Client: The target is a protein acetyllysine N-acetyltransferase from Bacillota, with this sequence: MSEKIHRLVAFTGAGISKQSGIPTFEELDNRALLTRRFCQVHPKEFYDNLLSMERVCRGARPNAAHLALFAGKVPVITMNIDGLHQRAGSRDAMEIHGSLSQVHCRACGVDYPFAQIEEGYTCPRCGRVLDHDVVLYDDNLALLPMALRLAGSAQELLVVGTSFYTSTSSYVTDYARDRGARITIINQDAAHEVPAYLKRLHII

The starting minibinder is: MKFDVEKLDKRIVKLLFEARAKGNPEIAKELNDLYLELSEFLKEVGYFKELPPDAEFNESQQARFRDIESKRKALRDKFNQ

Consultant: All the structures and outcomes here come from comparing computed models, and none is measured.

Client: What does Y35I do? The binder's Tyr35, in helix 2, lies against the target's Ala32 and Phe38 and hydrogen-bonds to its Arg37.

Consultant: The mutant ranks worse, so the starting design remains the reference. It has no reliable predicted placement on the target. A short, branched isoleucine probably cannot cover the surface that the flat ring does.

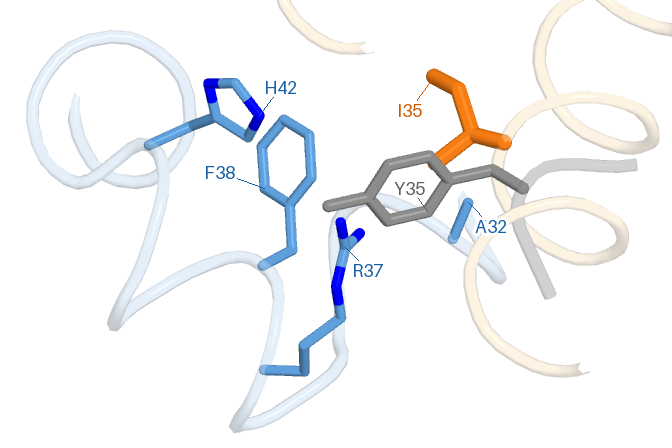
Y35I beside the target's Ala32, Arg37, Phe38 and His42, with the old side chain gray, the new one orange and target residues blue. Throughout, dashed lines are the polar contacts of just the one model drawn; the discussion ignores those that don't recur across predictions.

Client: And L16F, in helix 1, where the binder's Leu16 just grazes the target's Leu33?

Consultant: It is a poorer predicted binder, and we keep leucine. The binding arrangement becomes uncertain, perhaps because there is too little room for a rigid ring.

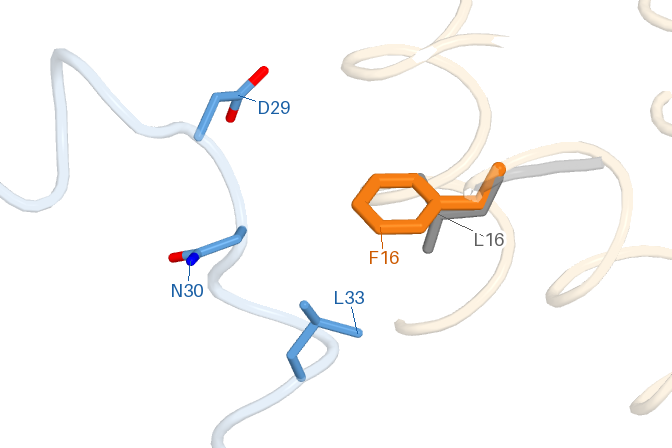
L16F with the target's Asp29, Asn30 and Leu33.

Client: What about K7E? The binder's Lys7, in helix 1, has no lasting contact with the target.

Consultant: This one ranks better and becomes the reference. Glu7 makes no lasting contact either, and the binder's Tyr35 loses its hydrogen bond to the target's Arg37. The contacts don't explain the gain, though reversing a charge could act indirectly.

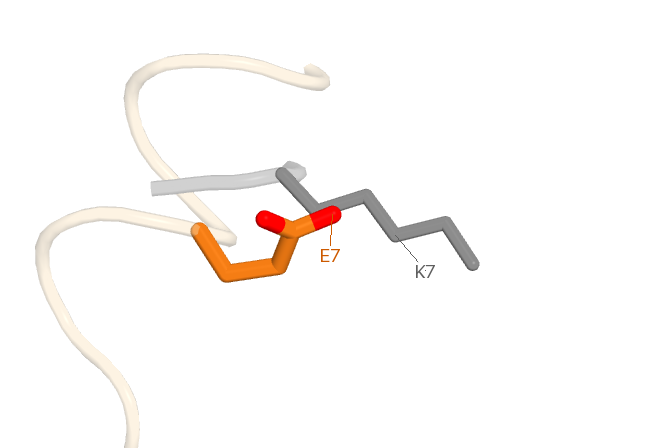
K7E, with no target residue close enough to draw.

Client: Suppose we make Y35F, with the binder's Tyr35 now resting against the target's Ala32 and Phe38.

Consultant: The modelled interaction gets much weaker, so tyrosine stays. No dependable complex emerges. Only a hydroxyl is removed, and its bond to the target's Arg37 is already absent in the reference, so the cause is unclear.

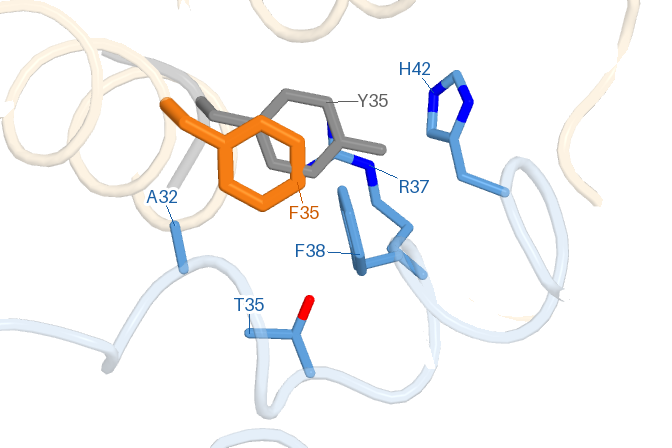
Y35F with the target's Ala32, Thr35, Arg37, Phe38 and His42.

Client: How does F17L fare? The binder's Phe17, in helix 1, touches the target's Leu33, Phe38 and Glu45.

Consultant: It is a better predicted binder, and we carry it forward. Leu17 keeps only the Glu45 contact, but the binder's Leu16 now settles against the target's Leu33, and its Asp9 against the target's His42. The smaller side chain may let its neighbors fit more closely.

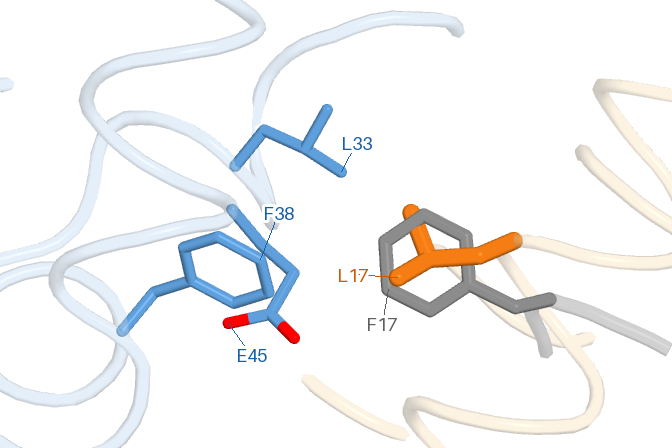
F17L with the target's Leu33, Phe38 and Glu45.

Client: What happens with E18A? The binder's Glu18, also in helix 1, doesn't consistently reach the target.

Consultant: It ranks worse and is dropped. Ala18 stays out of contact too. The binder's Lys29 picks up the target's Asp29, while its Leu16 leaves the target's Leu33. Losing that hydrophobic contact may be the cost, though its link to position 18 isn't evident.

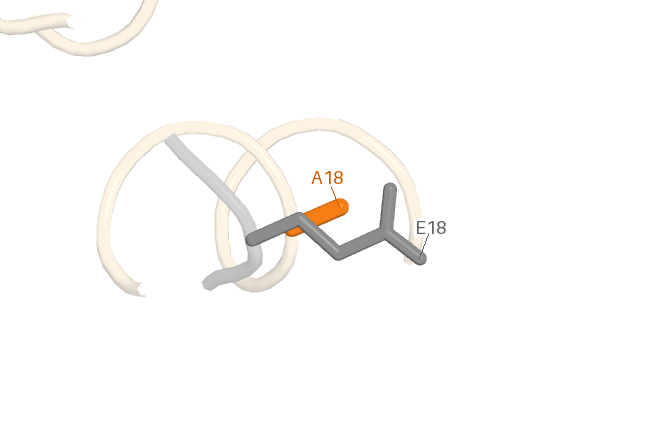
E18A, with no target residue within drawing range.

Client: And Y35F on the present reference, where the binder's Tyr35 meets the target's Ala32, Arg37 and Phe38?

Consultant: It is a much poorer predicted binder, so the reference stands. Phe35 keeps the same partners. The binder's Arg20 gains a hydrogen bond to the target's Asn49, and its Ser39 touches and hydrogen-bonds to the target's Arg37. Meanwhile, the binder's Glu6 loses a salt bridge to that arginine, and its Leu36 leaves the target's Arg31. This mixed exchange doesn't clearly account for so large a drop.

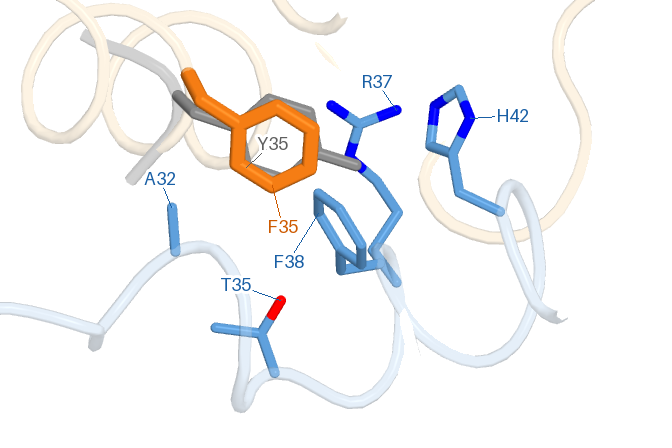
Y35F among the target's Ala32, Thr35, Arg37, Phe38 and His42.

Client: What if R11K, L16F and I27L come together? The binder's Leu16 sits against the target's Leu33, while its Arg11 in helix 1 and Ile27 in helix 2 have no stable target partners.

Consultant: The mutant ranks far worse, and none of these is kept. Its position on the target is unresolved. Phe16 is a plausible suspect, having done harm alone, but the other mutations may contribute.

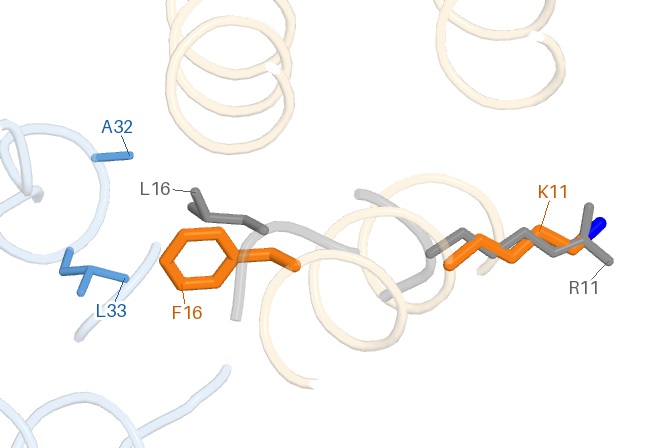
L16F and R11K with the target's Ala32 and Leu33.

Client: How about A28T, Y35F and Y47K, all in helix 2? The binder's Ala28 makes no regular contact, its Tyr35 touches the target's Ala32, Arg37 and Phe38, and its Tyr47 only brushes that arginine.

Consultant: The modelled interaction gets stronger, and all three enter the reference. Phe35 keeps the tyrosine's partners, Thr28 lightly touches the target's Asp29, and Lys47 has no lasting contact. The binder's Arg20 now lies against the target's Leu33 and hydrogen-bonds to its Asn49, while the binder's Lys29 forms a backbone hydrogen bond with the target's Arg31.

The binder also gives up the Glu6 salt bridge to the target's Arg37, the close fit of Asp9 against the target's His42, and Leu36's contact with the target's Ala32. A better grip on the target's loop may outweigh these losses. No single mutation can take the credit, but since Y35F alone does badly, its effect appears to depend on the accompanying changes.

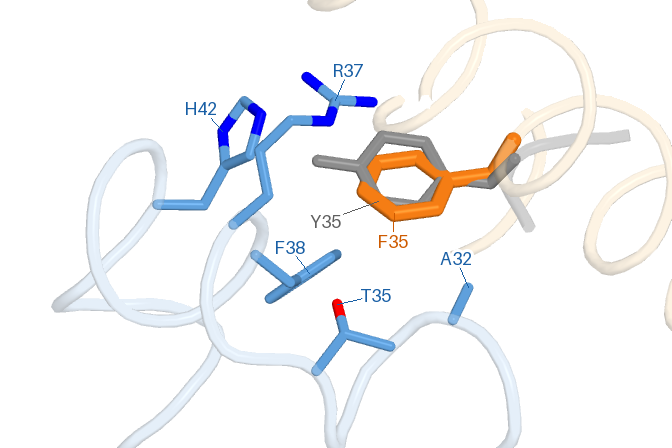
Y35F near the target's Ala32, Thr35, Arg37, Phe38 and His42.

Client: What do K29R, K49G and N58T do together? In helix 2, the binder's Lys29 has that backbone bond with the target's Arg31. Its Lys49, in the same helix, and Asn58, in a loop, make no sustained contact.

Consultant: The mutant ranks about the same, so the reference is unchanged. Arg29 preserves the bond, as is reasonable for a backbone interaction, and Gly49 and Thr58 remain out of contact.

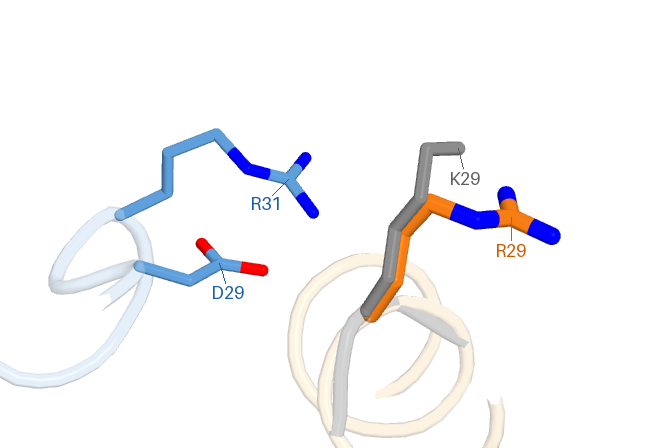
K29R with the target's Asp29 and Arg31.

Client: And D9Q, L16V and S39V? The binder's Asp9, in helix 1, forms a salt bridge with the target's Arg37 and a hydrogen bond with its His42. The binder's Leu16 touches the target's Leu33, and its Ser39, in helix 2, touches and hydrogen-bonds to the target's Arg37.

Consultant: The modelled interaction becomes far weaker, and we discard the set. There is no trustworthy placement to inspect. Glutamine lacks aspartate's charge, and valine has neither leucine's reach nor serine's hydroxyl, so any of these could be responsible.

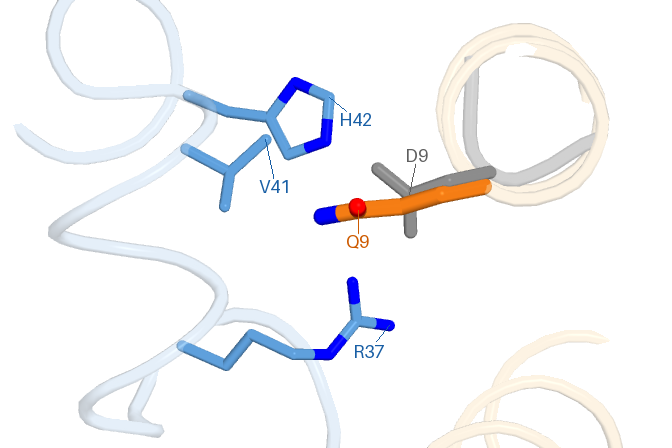
D9Q, with the mutant laid onto the earlier design's pose, near the target's Arg37, Val41 and His42.

Client: Does V45A change anything? The binder's Val45 is in helix 2, without a steady target partner.

Consultant: It is about as good a predicted binder, and valine stays. Ala45 has no partner either, so trimming this side chain probably leaves the interface undisturbed.

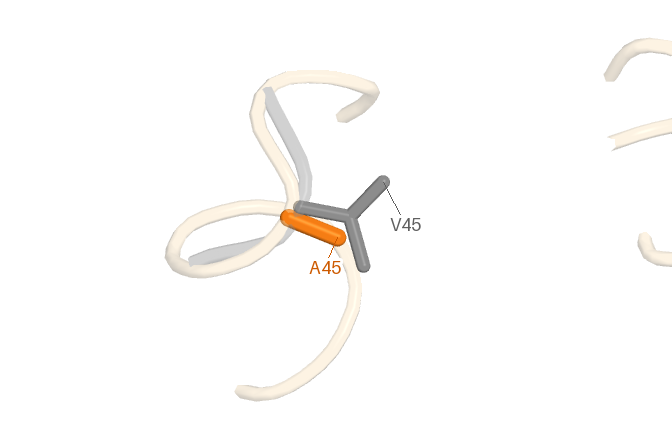
V45A, with no target residue near enough to show.

Client: What about T28R, N32D and F35M? The binder's Thr28 skims the target's Asp29, and its Phe35 contacts the target's Ala32, Arg37 and Phe38. Its Asn32, also in helix 2, hydrogen-bonds to the backbone of the target's Asp29, Arg31 and Ala32 and to the Asp29 side chain, while nestling against Asp29 and Arg31.

Consultant: This ranks far worse and isn't retained. The prediction settles on no clear arrangement. Asp32 would replace a hydrogen-bond donor with a negative charge beside the target's Asp29, and Met35 would remove the ring. Both are plausible causes, but neither can be separated from the other or from T28R.

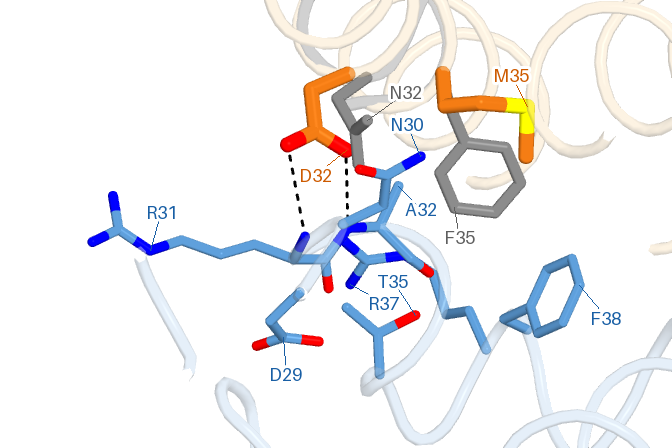
N32D and F35M with the target's Asp29, Asn30, Arg31, Ala32, Thr35, Arg37 and Phe38.

Client: Take L16I, L17R and L38I. The binder's Leu16 meets the target's Leu33, its Leu17 meets the target's Glu45, and its Leu38, in helix 2, makes glancing contact with the target's Arg37.

Consultant: The result is a far poorer predicted binder, so the leucines remain. The complex is too uncertain to show whether Arg17 pairs with the target's Glu45. A long charged side chain may fit badly there, or the isoleucines, which branch near the backbone, may disturb the helices.

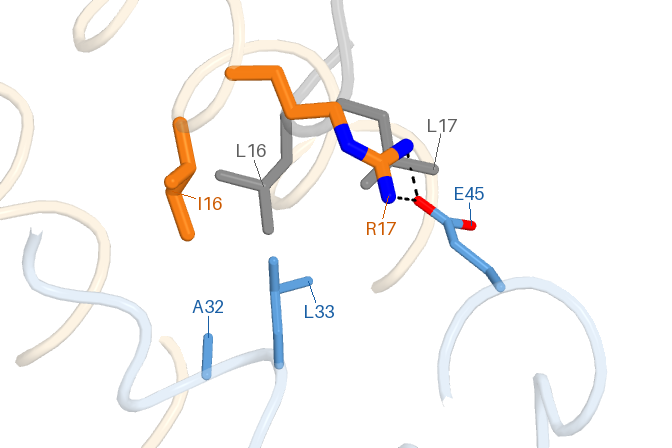
L17R and L16I with the target's Ala32, Leu33 and Glu45.

Client: What if L17F restores the original residue? The binder's Leu17 currently touches just the target's Glu45.

Consultant: The modelled interaction weakens sharply, and leucine is kept. Phe17 reaches the target's Leu33 and Phe38 as well as Glu45, but the binder's Arg20 loses its contact with Leu33. As in the earlier comparison, the ring seems to gain contacts at a neighbor's expense.

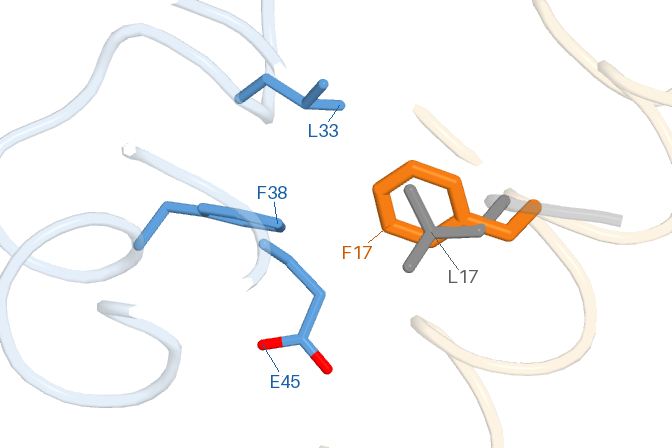
L17F beside the target's Leu33, Phe38 and Glu45.

Client: And F48D, in helix 2? The binder's Phe48 contacts the target's Arg37 in the starting design, but has no persistent partner in the reference.

Consultant: The ranking is essentially unchanged, so we keep Phe48. Asp48 finds no partner either. Even this drastic change in chemistry is tolerated, presumably because the position no longer contributes to the interface.

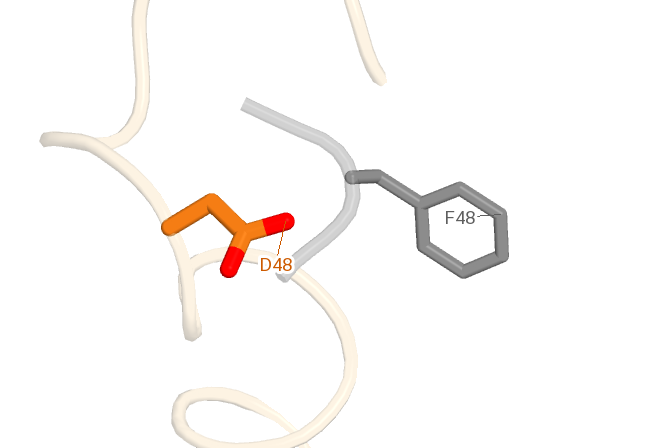
F48D, with the old binder laid onto the new pose and no target residue close enough to draw.

Client: How does R20T fare? The binder's Arg20, in helix 1, hydrogen-bonds to the target's Asn30, Asn49 and Asp29 backbone, and lies along its Leu33.

Consultant: It ranks much worse, and arginine stays. The mutant has no credible predicted position on the target. Threonine is probably too short to replace either the arginine's hydrogen-bonding tip or the stem that covers Leu33.

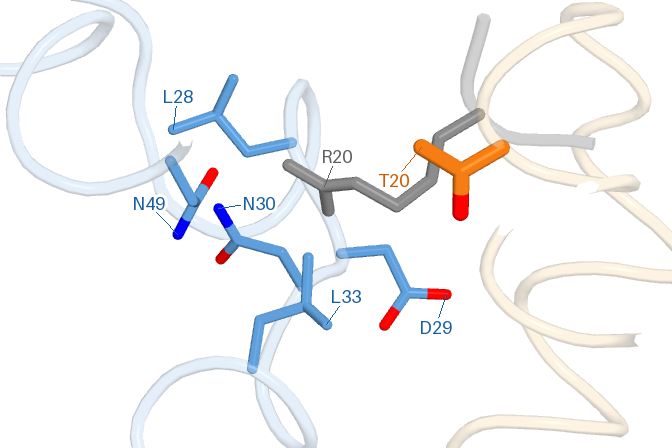
R20T with the target's Leu28, Asp29, Asn30, Leu33 and Asn49.

Client: Which design is best overall?

Consultant: The one carrying K7E, F17L, A28T, Y35F and Y47K. It ranks far better than the start and has a confidently predicted interface. Its sequence is: MKFDVEELDKRIVKLLLEARAKGNPEITKELNDLFLELSEFLKEVGKFKELPPDAEFNESQQARFRDIESKRKALRDKFNQ

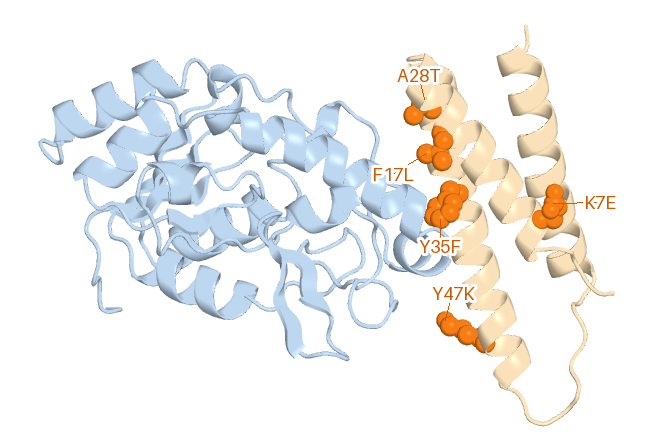
The whole final complex, with the target pale blue, the binder pale orange and side chains that differ from the start as orange spheres.

Client: So what does this target want from a binder?

Consultant: The predictions favor polar side chains that grip the target's loop from Asp29 to Ala32. The binder's long Arg20 has the clearest support, joined by the hydrogen bonds of its Asn32 and a salt bridge from its Asp33 to the target's Arg31, which its Leu36 also touches. Around the target's Arg37, the models place the binder's acidic Asp9, hydroxyl-bearing Ser39 and hydrophobic Leu42. Of these residues, only Arg20 is tested alone.

For packing, they favor the binder's Val13 against the target's Phe38 and His42, leucines at binder positions 16 and 17, and an aromatic ring at 35. Phenylalanine helps there only as part of the set with A28T and Y47K, and otherwise tyrosine does better. Away from the interface, they prefer glutamate at binder positions 7 and 18, for unclear reasons.

They argue against rings at binder positions 16 and 17, shortening Arg20, giving up the ring at 35, or stripping several polar contacts at once.